# Substitutions in an antibody Fv modelled against a Sphingomonas McjB domain protein

An arginine on a target helix, met by aromatic rings and a carboxylate from the antibody, was the most distinctive residue of the site. The target was the microcin J25-processing protein McjB C-terminal domain-containing protein from Sphingomonas, and the sequence used may represent one domain of it.

Target sequence: MPFRTLCLQQAIAARTMLARRGINSVLHLGVRDPTDTALETHAWLDVGGLNVTGYPIDPALIEVGHFV

Starting Fv: VH: QVQLQESGPGLVKPSQTLSLTCSFSGFSLSTISIGVGWIRQPSGKGLEWLAYIGYGDYTEYNPSLKSRLTISKDTSKNQVSLKITSVTAADTAVYFCAREYFFIYDYWGQGTLVTVSS VL: DIQMTQSTSSLSASVGDRVTITCRASQRVHMFLAWYQQKPGKAVKLLIYYASNLQSGVPSRFSGSGSGTDYTLTISSLQQEDFATYFCQQAHSDLTTFGQGTKLEIK

All structures and effects described here were predicted, and none rests on a binding measurement. Binder residues are marked VH or VL, and numbering runs sequentially along each chain instead of following an antibody scheme.

Initially, target Arg21 formed a salt bridge with VH Glu100 and a hydrogen bond with VH Tyr52, and lay against VH Tyr58 and Phe103. VH Phe102 occupied a hydrophobic patch between helix and strands, while CDR-L1 met the earlier turns of the helix. Each round modified the best variant so far, termed the working design, and was compared with it.

## Round 1: VH Ile32Arg

VH Ile32Arg, in CDR-H1, was predicted to bind better and became the working design. Isoleucine had touched target Ile23, and arginine reached Val47 as well. Both partners are nonpolar, so the long aliphatic stem of arginine may have supplied the benefit.

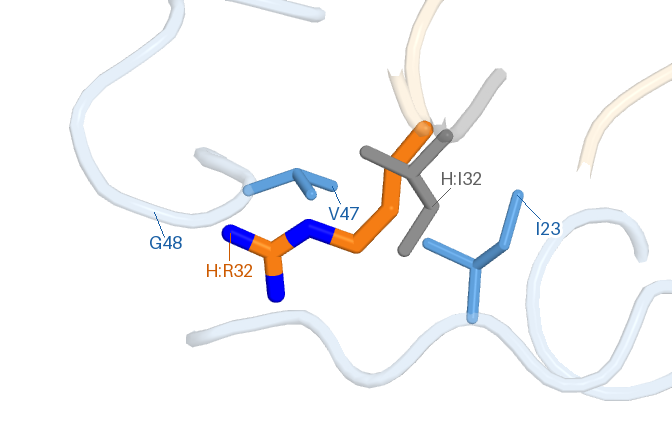
VH Ile32Arg near target Ile23, Val47 and Gly48, with the old side chain gray, the new one orange and target residues blue. Dashes in these pictures mark polar contacts in a single prediction; a bond that most other predictions lack is treated as absent in the text.

## Round 2: VH Tyr58Ser

The CDR-H2 substitution VH Tyr58Ser underperformed severely in silico and was discarded. Tyrosine had rested against target Arg21, whereas the serine variant could not be placed reliably. An aromatic ring offers arginine a broad surface, which serine probably could not replace.

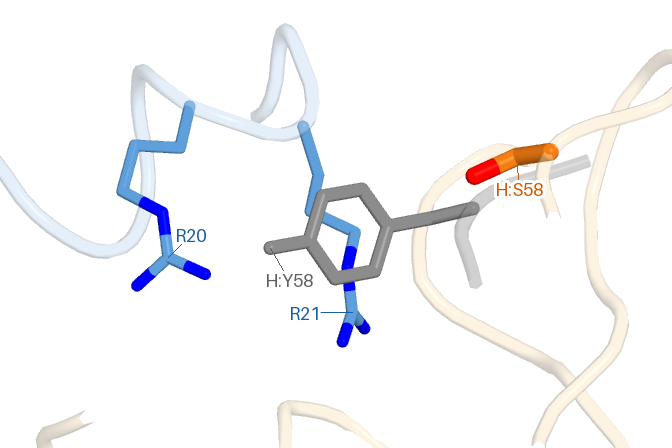
VH Tyr58Ser beside target Arg20 and Arg21.

## Round 3: VH Tyr58Asp/VL Phe32Met

VH Tyr58Asp/VL Phe32Met was predicted to be strongly deleterious and was not kept. It removed the ring beside target Arg21 and a CDR-L1 ring that had covered target Gln10, Ala13, Ala14, Met17 and Thr53. No dependable complex emerged, and this round alone could not apportion the loss.

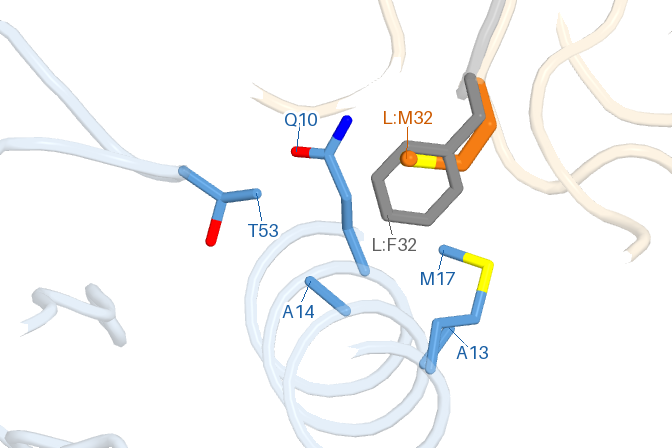
VL Phe32Met, overlaid on the earlier pose, with target Gln10, Ala13, Ala14, Met17 and Thr53.

## Round 4: VH Tyr58Thr

With VH Tyr58Thr, the Fv was predicted to bind far worse, and the working design stood. The variant's position on the target was uncertain. Threonine retains a hydroxyl and is bulkier than serine, but apparently neither feature compensated for the ring against target Arg21.

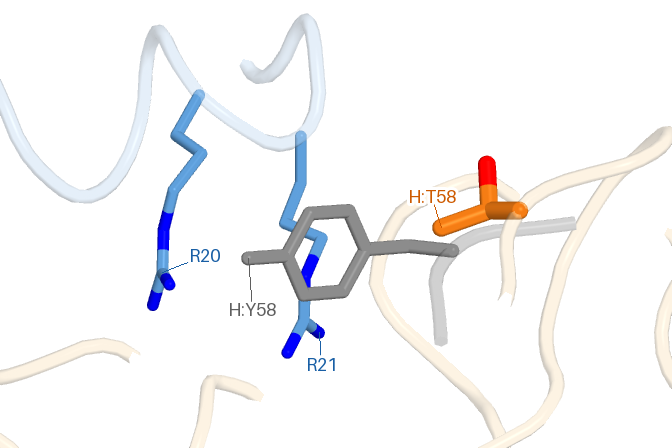
VH Tyr58Thr beside target Arg20 and Arg21.

## Round 5: VL Asp94Ser

VL Asp94Ser, in CDR-L3, was predicted to be roughly neutral and was not adopted. In the working design, aspartate formed a salt bridge with target Arg20. Serine made no persistent contact, although VL His30 gained packing against target Ala13. That gain may have offset the loss, or the salt bridge may have contributed little, as is common when water competes for the charges.

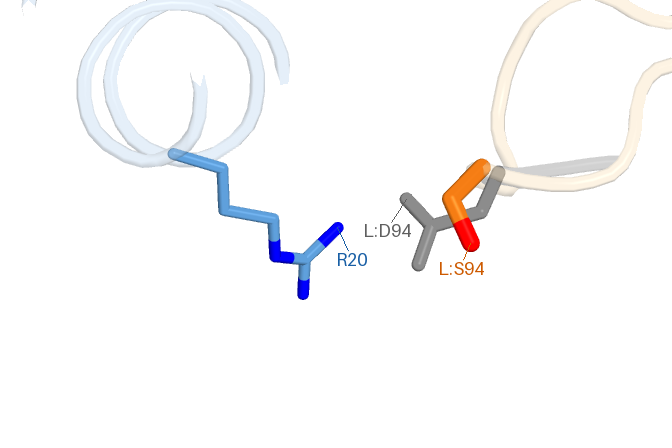
VL Asp94Ser next to target Arg20.

## Round 6: VH Tyr58Asp

On its own, VH Tyr58Asp underperformed by a wide margin in silico and was rejected. The model gave no trustworthy arrangement to compare with the original tyrosine contact. A charge complementary to target Arg21 thus seemed a poor substitute for aromatic packing. This substitution could account for the loss in round 3, leaving the effect of VL Phe32Met unknown.

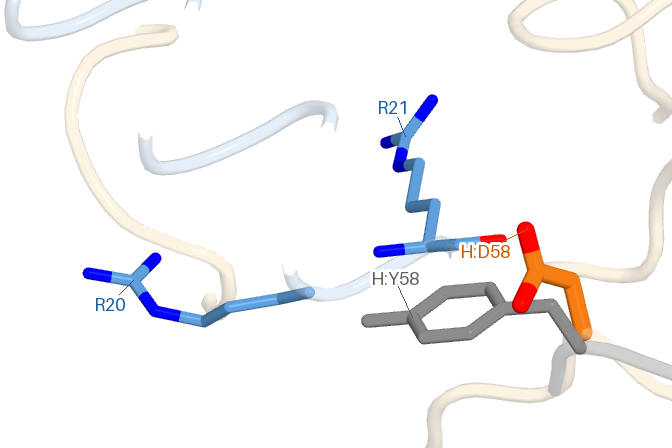
VH Tyr58Asp, overlaid on the earlier pose, with target Arg20 and Arg21.

## Round 7: VL His92Trp

The CDR-L3 variant VL His92Trp was predicted to bind worse, so histidine stayed. Histidine had only grazed target Ala13 and Met17, while tryptophan packed against Ala13. The firmer contact did not explain the decline, though the large indole may have been awkward to accommodate.

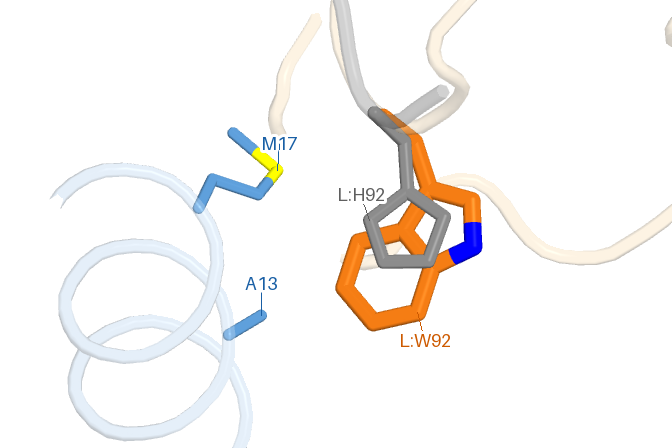
VL His92Trp near target Ala13 and Met17.

## Round 8: VH Phe103Thr

A strongly deleterious effect was predicted for VH Phe103Thr, which was dropped. This CDR-H3 phenylalanine had spanned target Met17, Leu18 and Arg21, and with threonine the binding geometry was unresolved. A short polar side chain presumably could not cover that largely hydrophobic stretch of helix.

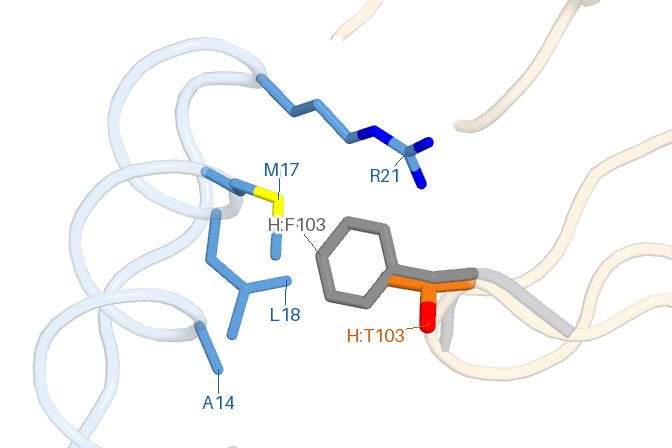
VH Phe103Thr, overlaid on the earlier pose, with target Ala14, Met17, Leu18 and Arg21.

## Round 9: VH Ser33Leu

VH Ser33Leu, in CDR-H1, underperformed in silico and was set aside. Serine had brushed target Leu50, whereas leucine lay against Val47 and the Fv shifted. VL His30 and Asp94 gained packing with target Ala13 and Arg20, respectively, but VH Phe102 lost target Val47 and Leu50, and VL Phe32 lost target Thr53. Leucine may have competed with VH Phe102 for the same patch.

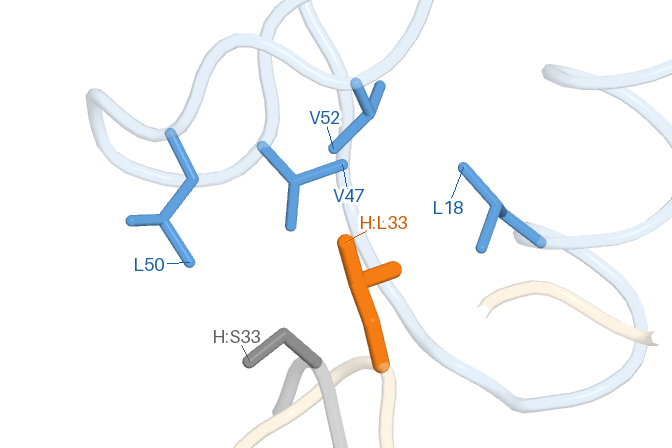
VH Ser33Leu with target Leu18, Val47, Leu50 and Val52.

## Round 10: VH Tyr58Glu/VH Phe102Leu

The pair VH Tyr58Glu/VH Phe102Leu was predicted to bind much worse and was not carried forward. Tyrosine had contacted target Arg21, and the CDR-H3 phenylalanine had contacted target Leu18, Val47, Leu50 and Val52. The variant had no reliable placement. Given the earlier rounds, losing the tyrosine may have been sufficient, so leucine could not be judged separately.

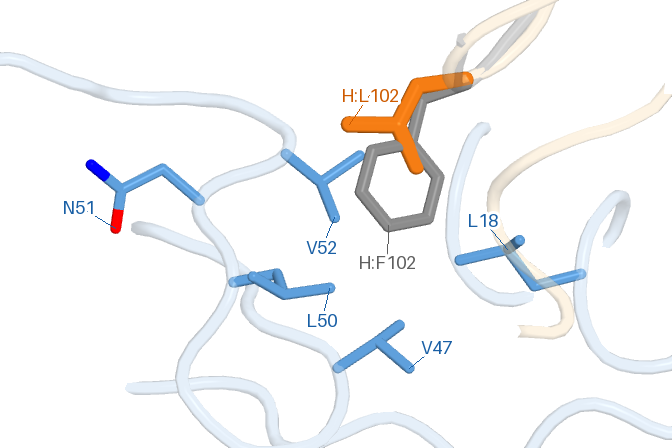
VH Phe102Leu, overlaid on the earlier pose, with target Leu18, Val47, Leu50 and Val52.

## Round 11: VH Ile104Ala

VH Ile104Ala was predicted to be deleterious, and isoleucine was retained. Neither side chain touched the target consistently, yet the Fv moved. VH Arg32 and Ser33 gained hydrogen bonds to the backbone of target Gly22 and Arg21, respectively. Meanwhile, target Arg21 lost its hydrogen bond with VH Tyr52 and its packing with VH Tyr58, and VH Phe102 left target Val52. The isoleucine may therefore have supported CDR-H3 from within the antibody.

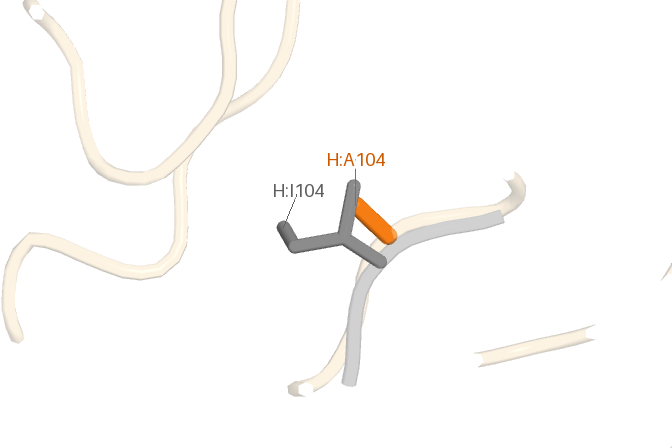
VH Ile104Ala, with the old binder overlaid on the new pose and no target residue close enough to draw.

## Round 12: VL Phe32Tyr

VL Phe32Tyr underperformed the working design in silico and was not kept. Tyrosine preserved the packing with target Gln10, Ala13, Ala14, Met17 and Thr53, and added hydrogen bonds to the backbone of Gln10 and Ala14. These contacts did not account for the result. Possibly, stripping water from the hydroxyl cost more than the new bonds returned.

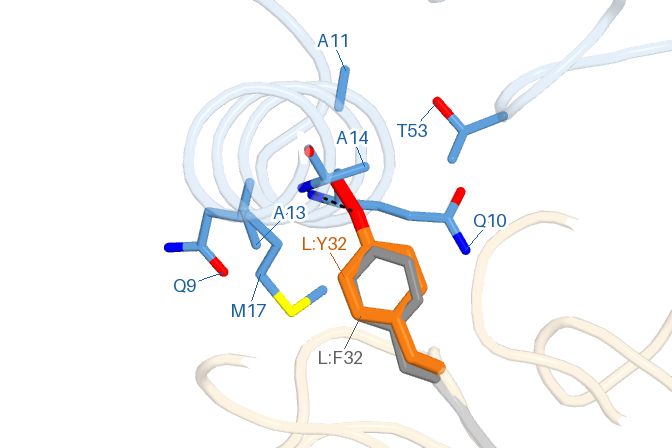
VL Phe32Tyr with target Gln10, Ala13, Ala14, Met17 and Thr53.

## Round 13: VH Arg32Ile/VL His30Asp

VH Arg32Ile/VL His30Asp outperformed the working design in silico and replaced it. The restored isoleucine touched target Ile23 and Val47, as arginine had. In CDR-L1, histidine had skimmed target Gln9 and Gln10, and aspartate made similarly faint contact with these and Ala13.

The variant differed from the starting Fv only by VL His30Asp, so that substitution was predicted to be beneficial in the starting background, although its contacts offered no clear reason. Whether the reversion itself helped was not established.

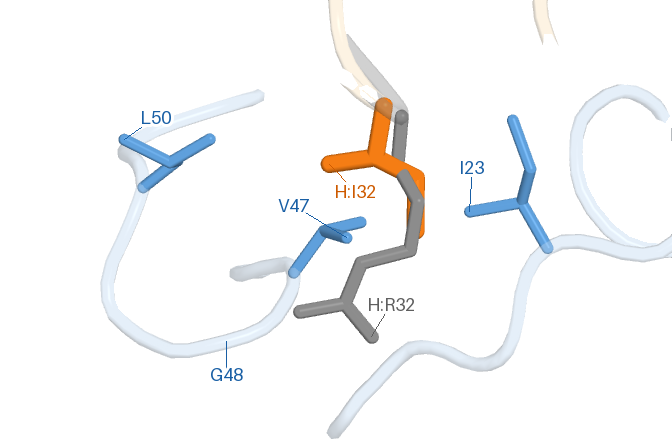
VH Arg32Ile near target Ile23, Val47, Gly48 and Leu50.

## Round 14: VH Phe102Arg

Worse binding was predicted for VH Phe102Arg, and phenylalanine remained. Arginine kept the contact with target Val52 but gave up Leu18, Val47 and Leu50. It formed a hydrogen bond to the backbone of target Asn51, and VL Tyr50 gained one to that of target Val52. These polar gains apparently did not repay the lost hydrophobic packing.

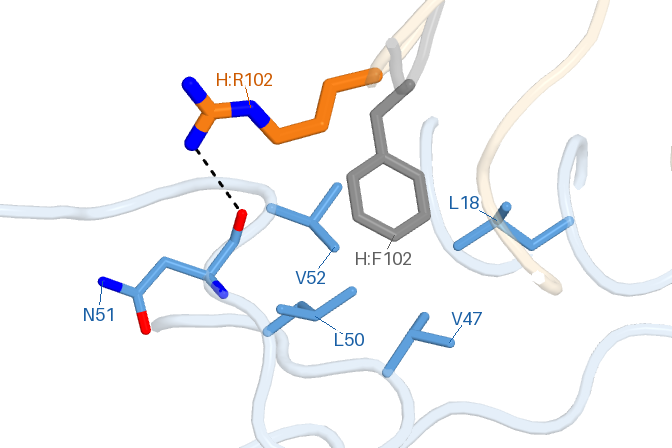
VH Phe102Arg with target Leu18, Val47, Leu50, Asn51 and Val52.

## Round 15: VL Phe32Leu

VL Phe32Leu was predicted to be beneficial and entered the working design. Leucine retained target Gln10, Ala13 and Ala14 while relinquishing Met17 and Thr53. Nearby, VL Asp30 now packed against target Gln9, and VL Met31 gained packing and a backbone hydrogen bond with target Gln10. A nonpolar side chain smaller than phenylalanine or tyrosine may have let CDR-L1 settle closer to the helix.

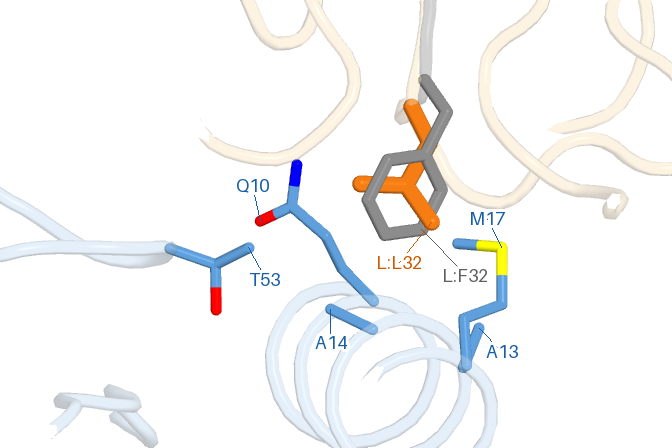
VL Phe32Leu with target Gln10, Ala13, Ala14, Met17 and Thr53.

## The Fv carrying VL His30Asp/VL Phe32Leu

The best design overall carried VL His30Asp/VL Phe32Leu, with VH position 32 back at isoleucine. It was predicted to bind far better than the starting Fv, and its interface was modelled with confidence.

Final Fv: VH: QVQLQESGPGLVKPSQTLSLTCSFSGFSLSTISIGVGWIRQPSGKGLEWLAYIGYGDYTEYNPSLKSRLTISKDTSKNQVSLKITSVTAADTAVYFCAREYFFIYDYWGQGTLVTVSS VL: DIQMTQSTSSLSASVGDRVTITCRASQRVDMLLAWYQQKPGKAVKLLIYYASNLQSGVPSRFSGSGSGTDYTLTISSLQQEDFATYFCQQAHSDLTTFGQGTKLEIK

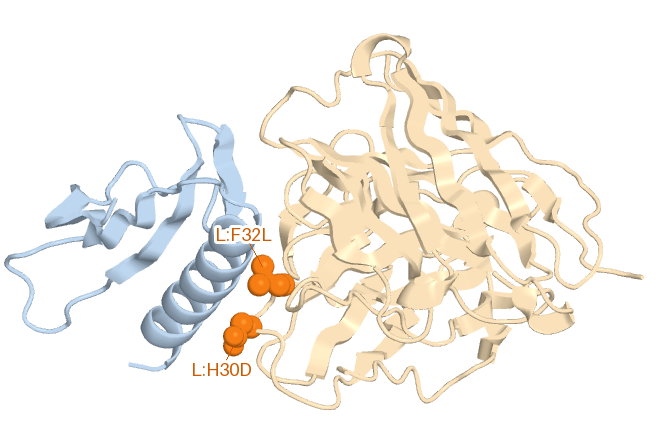
The whole final complex, with the target pale blue, the binder pale orange and the side chains that differ from the start as orange spheres.

## What the predictions favored

The predictions favored an aromatic setting for target Arg21, provided by VH Tyr58 and Phe103 alongside the unvaried VH Tyr52 and Glu100. They also preferred phenylalanine to arginine at VH 102, on the patch formed by target Leu18, Val47, Leu50 and Val52. VH Ile104 appeared to matter indirectly, whereas the salt bridge from VL Asp94 seemed dispensable. Along target Gln9 to Ala14, the preferred combination was aspartate at VL 30 and a medium-sized nonpolar residue, leucine, at VL 32.

The predictions argued against small polar or acidic residues at VH 58, threonine at VH 103, truncation at VH 104, added bulk at VH 33 or VL 92, and tyrosine at VL 32. On this target, they favored preserving the aromatic and hydrophobic packing of VH over trading it for new hydrogen bonds.